Substitutions in an antibody Fv against a sigma-70 region 4 domain protein

Target sequence: MDFLEILTSAREAEHEVAAELEQVERLHRIMKNTGHSLAYAQALAENLAKFERELNDGVDRAVDAKREALKILSALSGDERAVLYQYFILAKEWRKIADEMFISERQIFNIRKKALARLDRHYNSAKAS

Starting antibody Fv: VH: QVQLVESGGGLVKPGGSLRLSCAASGFDFSGTKMNWVRQAPGKGLEWVGRIRSTEHGGTTDHAAPVKGRFAISRDDSENTLYLQMNSLKTEDTAVYYCTTKLFGSGGRYNPGSFVWGQGTMVTVSS VL: DIQMTQSPSSLSASVGDRVTITCRAGQSVAFFLNWYQQKPGKAPKLLIYAYDFLQSGVPSRFSGSGSGTDFTLTISSLQREDFATYYCQQSYHPFSFGGGTKVEIK

Structure prediction before any mutation:
């Protein structure tokens, strides 16, 4: 079963977008500076176009992966959905989720364990067929 | 030179169908996402839908008002984008544009560059 | 779809006035925000891309500012040829437009 792979892919895609966005923003700042030689300006323009295209495609991949992950999470409710949503869709770290919910990481990991067990029962119940 | 040319607009009765075409030239069409945008007379610009490049699955997204009634397709061998419009309503009356964002076209960077066609008018009326 | 809320929907100003139009996105669009000018019967014309880059051939009286969710188009000294409708457009995913601002010169 691949429900965990689907959830993990959404988080990885979001991290990919964040990294690509940071690179494009850096190149945009450099492009705004003046005094570049013609050759350097052309090379910078080519690189920026490449990274903007990659970012544009990466956002599409992240949106798609989040849609699939949200379908998986629809089997959950309450704190179980809230915890996994923040980790997989919002790409937060477990400690940050715990801090924002005013609970311990141990409590977060207990909720995670119950959520993953519920997903396993939901999506793997058809294996007997 | 980059160019988009829409065609296929006309007068059609409610409930009818129409297929619009957008002929593209001067860029790598098969590697490019393509969009349809419409503008009703005296109204604002409204995104209709888009199709991704074939290498990214050729998948489509549509705006809610047209979902299930309009279908976007592409023919990469003819560099042509299509909009199939079914179950047309009077509120679909608009000028229809194809448009796309290009990256690094013609050896020059233009990060905000959208190429627009001139549009084709669709009138849905009894 | 990312909702784009543009204000005002219309305004009247005199030649020489400073005009400000705002656009708010329902979620961050980073710097992927364009401004267009459209005159009756014409296709939209790009003015500003990446929220603050001026398109080639556009007069310097046009400028853009903002970040993330809140963006502004400014015309520092309105001219007669600036009578038009202005649209913001996000191109983060997939893309969408603000409702437009009709600028009437009075």
């Amino acid at each position: 079963m691949d429900f965990l792979e689907i959830l993990t892919s959404a988080r990885e895609a979001e991290h990919e977008v964040a990294a690509e966005l940071e690179q494009v923003e850096r190149l945009h700042r450099i492009m705004k500076n003046t005094g570049h030689s013609l050759a350097y300006a052309q090379a910078l323009a080519e690189n920026l176009a490449k990274f903007e295209r990659e970012l544009n495609d990466g956002v599409d991949r992240a949106v798609d992966a989040k849609r699939e992950a949200l379908k998986i999470l629809s089997a959950l409710s309450g704190d179980e959905r809230a915890v996994l949503y923040q980790y997989f869709i919002l790409a937060k770290e477990w400690r940050k989720i715990a801090d924002e919910m005013f609970i311990s990481e141990r409590q977060i990991f207990n909720i995670r364990k119950k959520a993953l067990a519920r997903l396993d029962r939901h999506y793997n119940s058809a294996k007997a067929s | 030179q980059v160019q988009l040319v829409e065609s296929g607009g006309g007068l059609v009765k409610p409930g009818g169908s129409l297929r619009l075409s957008c002929a593209a030239s001067g860029f790598d069409f098969s590697g490019t996402k393509m969009n349809w945008v419409r503008q009703a007379p005296g109204k604002g610009l409204e995104w209709v839908g888009r199709i991704r490049s074939t290498e990214h699955g050729g998948t489509t997204d549509h705006a809610a008002p047209v979902k299930g009634r309009f279908a976007i397709s592409r023919d990469d061998s003819e560099n042509t984008l299509y909009l199939q419009m079914n179950s047309l309503k009077t509120e679909d009356t608009a000028v229809y544009y194809c448009t796309t964002k290009l990256f690094g076209s013609g050896g020059r960077y233009n990060p905000g560059s959208f190429v627009w066609g001139q549009g084709t008018m669709v009138t849905v009326s009894s | 779809d990312i909702q784009m809320t543009q204000s005002p929907s219309s305004l009247s100003a005199s030649v020489g006035d400073r005009v400000t139009i705002t656009c708010r996105a329902g979620q961050s669009v980073a710097f992927f925000l364009n401004w267009y000018q459209q005159k009756p019967g014409k296709a939209p014309k790009l003015l500003i891309y990446a929220y603050d880059f001026l398109q080639s051939g556009v007069p310097s009286r046009f400028s853009g500012s903002g970040s993330g969710t809140d963006f502004t188009l400014t015309i520092s000294s309105l001219q007669r040829e600036d009578f038009a409708t202005y649209y913001c457009q996000q191109s983060y995913h997939p893309f969408s437009f603000g409702g437009g601002t009709k600028v009437e010169i009075k």

The target was an RNA polymerase sigma-70 region 4 domain-containing protein from an Oscillospiraceae bacterium. All structures and binding effects described here were computed, not measured. Binder residues carry the prefix H: (heavy chain) or L: (light chain), and target residues have none. Numbering runs sequentially along each chain and follows no antibody scheme.

The site lay on helices. At one end, the target's acidic Asp57, Asp60 and Asp64 faced H:Lys33, H:Arg50 and H:Arg52. A more hydrophobic surface, including Leu21, Val24, Met31, Leu48, Leu55 and Val59, met the light-chain loops and CDR-H3, with Lys32, Glu52 and Arg53 adding charge. Each design was made from, and compared with, the best one so far, called the parent.

Design 1. The variant with H:R52K and H:F103Y was predicted to bind more weakly than the parent. In CDR-H2, H:Arg52 had formed salt bridges with both Asp60 and Asp64, whereas lysine kept only the one to Asp64. Arginine's broad guanidinium group can span two carboxylates more readily than a single amine can. In CDR-H3, H:Tyr103 still lay against Glu52 and Arg53 but lost Asn56, so either substitution could have contributed.

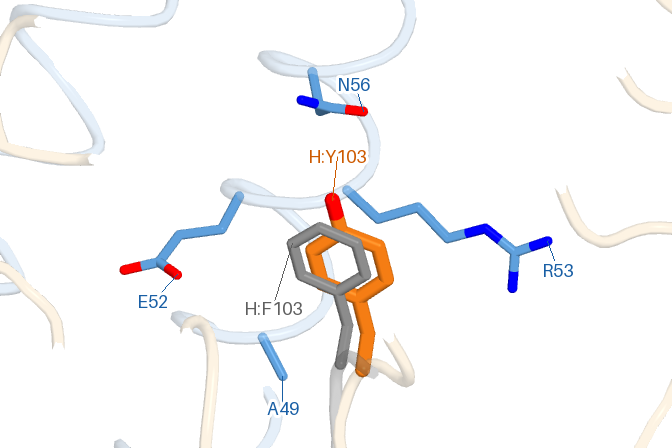
H:F103Y is shown with Ala49, Glu52, Arg53 and Asn56, with the old side chain in gray, the new one in orange and target residues in blue. These views use one predicted model apiece and draw its polar contacts as dashes; the text goes by what most predictions agree on, which may be fewer bonds.

Design 2. In silico, H:K33Y with H:H56Q lowered affinity sharply. H:Lys33, in CDR-H1, had made hydrogen bonds to Asn56 and its backbone, along with salt bridges to Asp57 and Asp60. The uncharged tyrosine only grazed Asn56, and H:Arg52 lost its bridge to Asp60 as well. In CDR-H2, H:Gln56 replaced packing against Asp57 with a hydrogen bond, which was probably little compensation for the missing charge pairs.

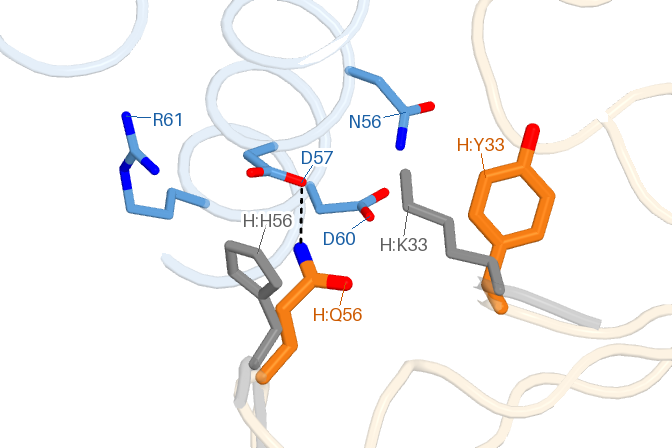
H:K33Y and H:H56Q are shown with Asn56, Asp57, Asp60 and Arg61.

Design 3. For L:S91G with L:Y92F, both in CDR-L3, the computed verdict was strongly detrimental. The local changes looked mild: glycine gave up a faint contact with Asn56, while phenylalanine kept Val59 and added Leu21. Farther away, however, H:Lys33 lost its bonds to Asp57 and the Asn56 backbone, and H:Tyr109 lost its hydrogen bond to Glu52. A more flexible loop or the missing hydroxyl groups may have altered how the whole Fv sat.

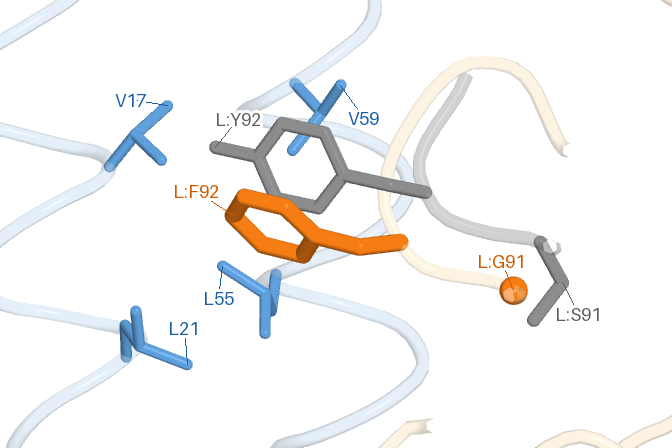
L:Y92F and L:S91G are shown with Val17, Leu21, Leu55 and Val59.

Design 4. The binder received H:F103Y and L:H93Y. The predicted outcome was essentially no change, and the parent was retained. In CDR-L3, tyrosine reproduced the histidine's packing against Val59, Asp60 and Val63 and its hydrogen bond to Asp60, suggesting that either polar ring could serve. H:Tyr103 again lost Asn56, and L:Ala30 shifted from Leu21 to Glu25.

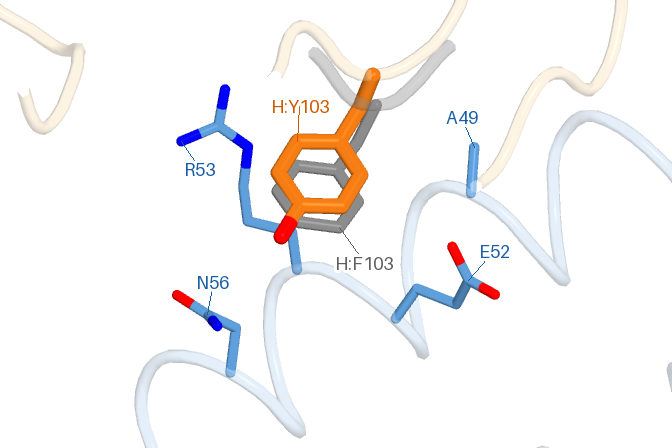
H:F103Y is shown beside Ala49, Glu52, Arg53 and Asn56.

Design 5. With H:K33S and L:F31A, the binder was expected to hold the target far less avidly. The complex could not be modelled reliably, so only the old contacts offered clues. Serine lacked the charge and reach of H:Lys33, and alanine removed the CDR-L1 ring that had covered Val24, Glu25 and His28. The cost of each could not be separated.

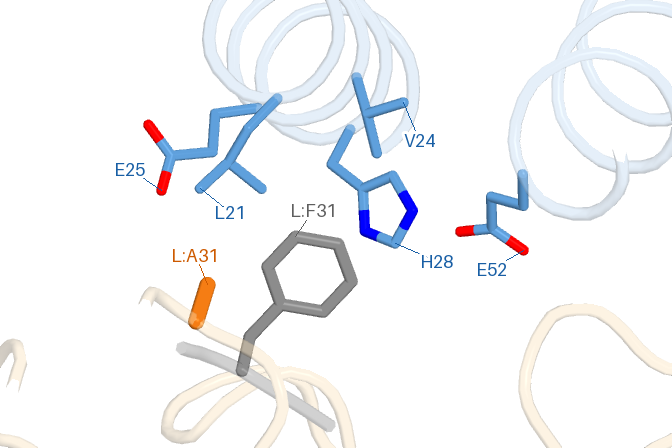
L:F31A is shown with Leu21, Val24, Glu25, His28 and Glu52.

Design 6. Carrying H:T32D and H:P111L, the binder formed a modelled interaction that roughly matched the parent's. In CDR-H1, aspartate made a salt bridge to Arg53 where threonine had made no lasting contact. In CDR-H3, leucine exchanged the proline's contact with Glu52 for the hydrophobic Met31, Leu48 and Ala49. Both pairings made chemical sense, yet they brought no net gain, and neither substitution was kept.

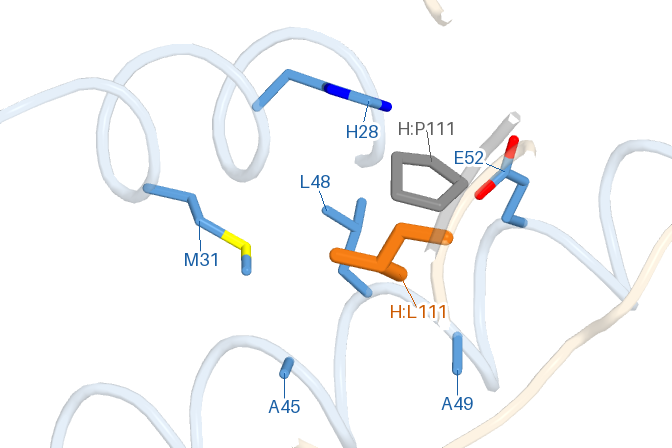
H:P111L is shown with Met31, Leu48, Ala49 and Glu52.

Design 7. In silico, H:S105D with H:G112S raised affinity for the target. Neither CDR-H3 position touched the target consistently, before or after. Elsewhere, L:Phe31 gained Glu52, L:Ala30 moved from Leu21 to Glu25, and H:Tyr109 lost Ala45. These contacts did not explain the gain, although an effect on loop shape was plausible, since replacing glycine restricts the backbone. This design became the parent.

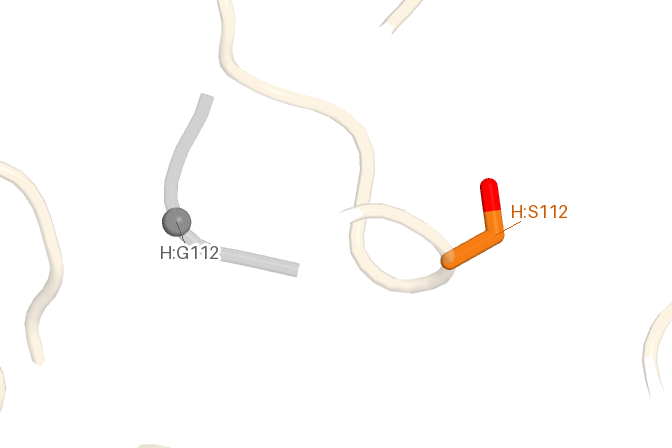
H:G112S is shown with the old binder laid onto the new pose and no target residue close enough to draw.

Design 8. For H:Y109L with L:F31I, the computed verdict was beneficial. In the new parent, H:Tyr109 of CDR-H3 had only brushed Met31, whereas leucine settled against Leu38, Ala41 and Gln42. L:Ile31 kept Val24 and His28 while releasing Glu52. Nearby, L:Ala30 returned to Leu21, L:Tyr51 traded a hydrogen bond to Lys32 for packing against His28, and L:Asp52 gained a hydrogen bond to His28. The smaller aliphatic side chains may have fitted the helices better, though neither was tested alone. Both were carried forward in the next parent.

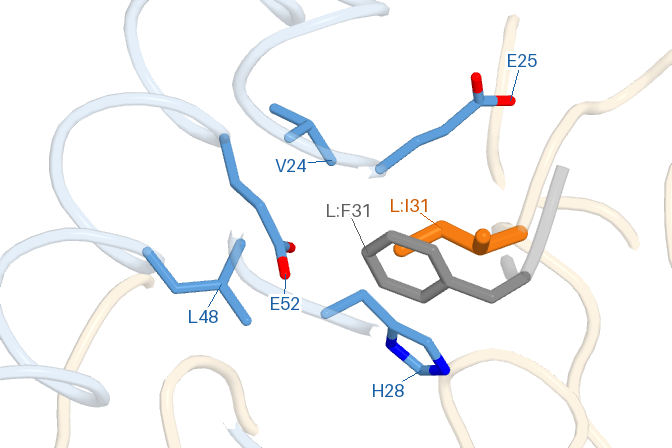
L:F31I is shown with Val24, Glu25, His28, Leu48 and Glu52.

Design 9. The variant with H:F103Y and L:S91D was predicted to bind on par with the parent. H:Tyr103 lost the contact with Asn56 and a backbone hydrogen bond to Arg53. Perhaps in compensation, H:Gly31 gained a backbone hydrogen bond to Arg53 and L:Phe53 reached Leu48. L:Asp91, like the serine, scarcely met Asn56. The parent stayed.

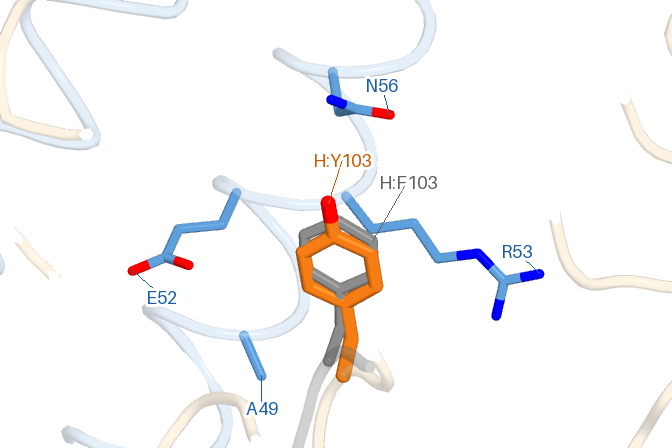
H:F103Y is shown near Ala49, Glu52, Arg53 and Asn56.

Design 10. H:F103Y and L:H93Y were made again, now in the current parent. The predicted outcome was no appreciable change. H:Tyr103 kept all the phenylalanine's packing partners but lost the backbone hydrogen bond to Arg53. L:Tyr93 preserved the histidine's packing and moved its hydrogen bond from Asp60 to Arg67. The pair thus seemed tolerated in both backgrounds, but it was not adopted.

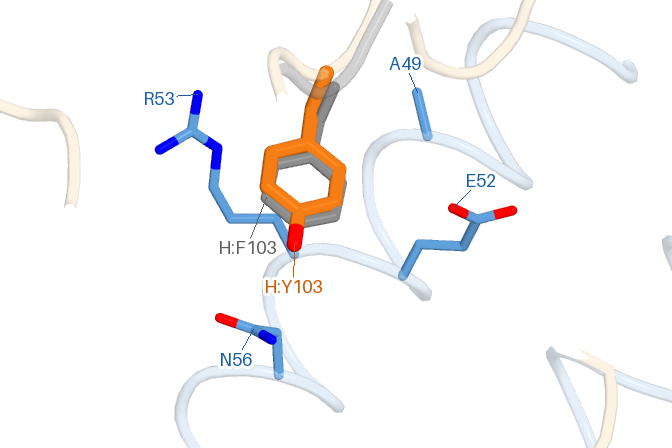
H:F103Y is shown alongside Ala49, Glu52, Arg53 and Asn56.

Design 11. With H:R108I and L:Y51F, the binder was expected to hold the target much as before. In CDR-H3, arginine had made only glancing contact with Ala45, and isoleucine rested against Gln42. In CDR-L2, phenylalanine met His28 as tyrosine had, suggesting that the hydroxyl mattered little here. The parent was retained.

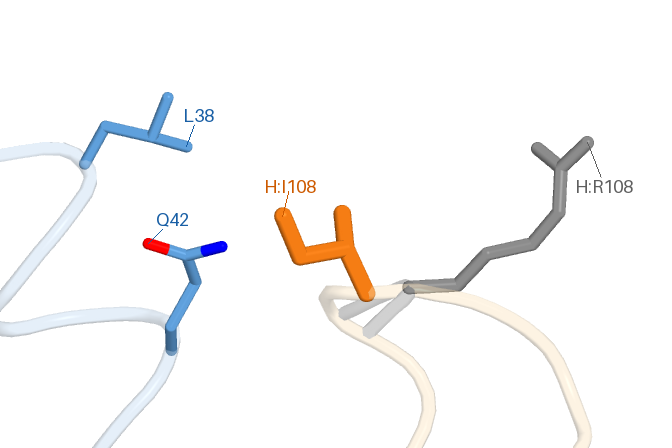
H:R108I is shown with Leu38 and Gln42.

Design 12. Carrying H:P111D and L:Y92N, the binder formed a modelled interaction far weaker than the parent's. No trustworthy arrangement of the complex emerged. In the parent, H:Pro111 had come to sit among Met31, Ala45, Leu48 and Ala49, where burying a carboxylate would probably be costly. Asparagine also removed the ring that L:Tyr92 had laid against Val59, so both substitutions put polar groups at nonpolar contacts.

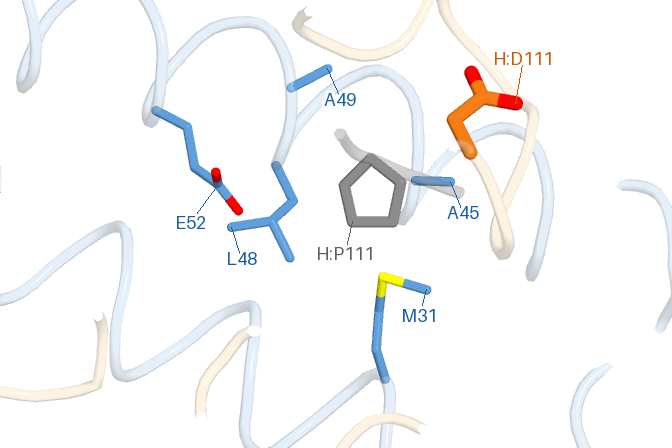
H:P111D is shown with Met31, Ala45, Leu48 and Ala49, with the variant laid onto the parent's pose.

Design 13. In silico, L:F32W with L:D52F lowered affinity. In CDR-L1, tryptophan kept Glu52 and Leu55, added Leu21 and Val24, and made a hydrogen bond to Glu52, although L:Ala30 lost Leu21. In CDR-L2, phenylalanine still touched Lys32 but gave up the aspartate's salt bridge to it and the hydrogen bonds to Lys32 and His28. Those losses may have outweighed both the larger ring's contacts and new hydrogen bonds from L:Ala50 and L:Tyr51.

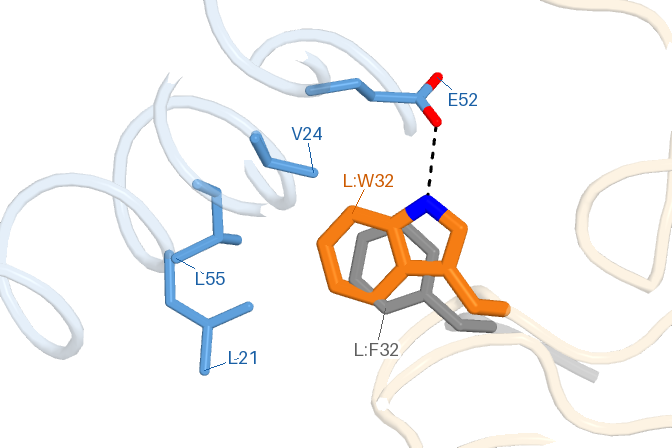
L:F32W is shown with Leu21, Val24, Glu52 and Leu55.

Design 14. For L:D52K with L:Y92T, the computed verdict was strongly detrimental. The binder could not be placed with confidence, leaving its new contacts unknown. Judging from the parent, lysine would face the like charge of Lys32 where there had been a salt bridge, and threonine would offer Val59 much less surface than tyrosine had.

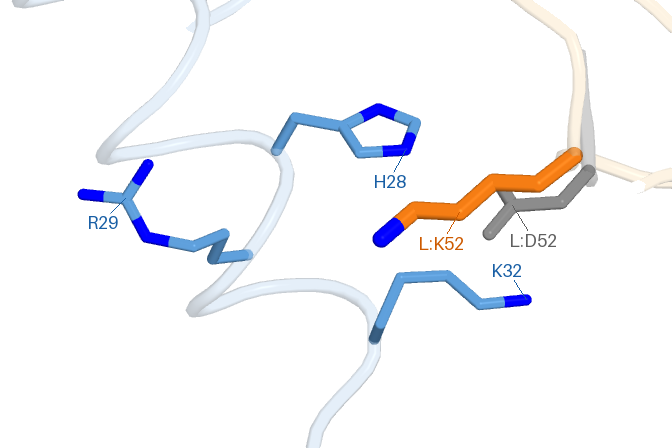
L:D52K is shown with His28, Arg29 and Lys32, with the variant laid onto the parent's pose.

Design 15. The binder received H:F103Y and L:I31P. The predicted outcome was a decline in binding. Isoleucine had packed against Val24 and His28, but proline only skimmed Leu21 and Val24. H:Tyr103 exchanged Asn56 for Ala49 and lost the backbone hydrogen bond to Arg53. Despite gains at L:Phe53 and L:Ser91, contacts were also lost at H:Lys33, H:Pro111 and L:Ala30. Because H:F103Y had appeared in several neutral designs, proline's constraint on CDR-L1 was the likelier cause, though it was not isolated.

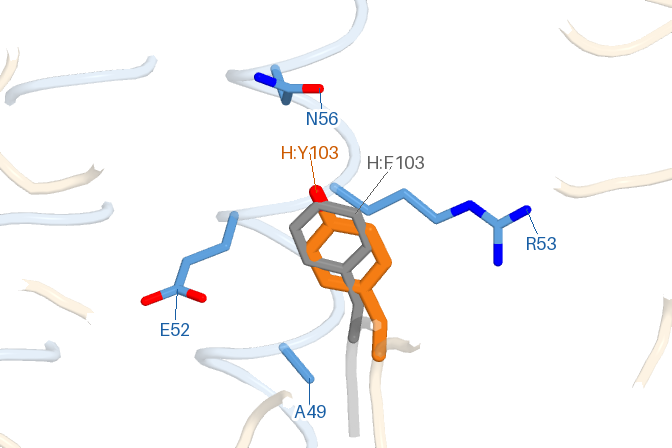
H:F103Y is shown with Ala49, Glu52, Arg53 and Asn56.

Design 16. With H:F103Q and H:R108N, the binder was expected to hold the target far less avidly. Phenylalanine had spanned Glu52, Arg53 and Asn56, whereas glutamine reached only Arg53, without the backbone hydrogen bond. H:Lys33 also lost a hydrogen bond to Asn56, and H:Pro111 lost Ala49. H:Asn108 stayed as marginal to Ala45 as arginine had been, so the contacts pointed, without proof, to the missing ring.

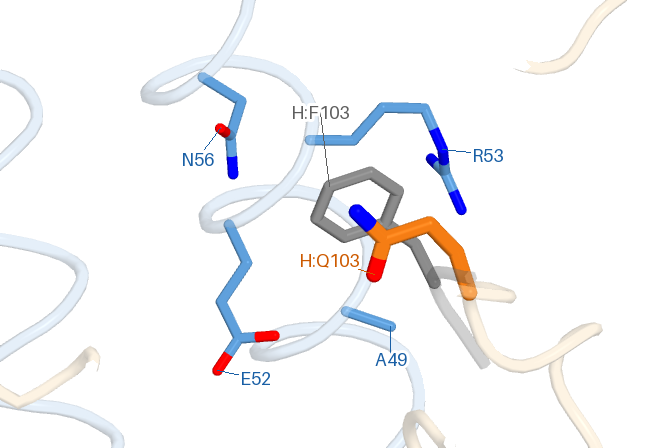
H:F103Q is shown with Ala49, Glu52, Arg53 and Asn56.

The best design overall was design 8, which carried H:S105D, H:Y109L, H:G112S and L:F31I. It was predicted to bind far better than the starting Fv, and its interface was modelled with confidence.

Final sequence: VH: QVQLVESGGGLVKPGGSLRLSCAASGFDFSGTKMNWVRQAPGKGLEWVGRIRSTEHGGTTDHAAPVKGRFAISRDDSENTLYLQMNSLKTEDTAVYYCTTKLFGDGGRLNPSSFVWGQGTMVTVSS VL: DIQMTQSPSSLSASVGDRVTITCRAGQSVAIFLNWYQQKPGKAPKLLIYAYDFLQSGVPSRFSGSGSGTDFTLTISSLQREDFATYYCQQSYHPFSFGGGTKVEIK

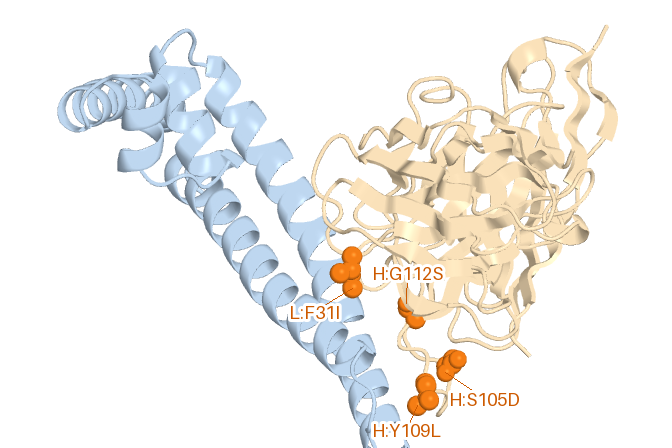
The whole final complex is shown with the target in pale blue, the binder in pale orange and the side chains that differ from the start as orange spheres.

Because substitutions came in pairs, the preferences of single positions remain inferences. The predictions favored positive charge opposite Asp57, Asp60 and Asp64, supplied by H:Lys33, H:Arg50 and H:Arg52, and the negative charge of L:Asp52 opposite Lys32. They favored an aromatic ring at H:103 across Glu52 and Arg53, tyrosine at L:92 against Val59, and either histidine or tyrosine at L:93. Nonpolar side chains of moderate size suited the other helical surfaces: H:Leu109 by Leu38, H:Pro111 by Met31 and Leu48, and L:Ile31 by Val24, supported by the rings of L:Phe32 and L:Phe53. The pair H:Asp105 and H:Ser112 was favored even without direct contact. The changes to avoid, on these predictions, were removing or reversing the paired charges, replacing packing residues with small or polar ones, and introducing glycine at L:91 or proline at L:31.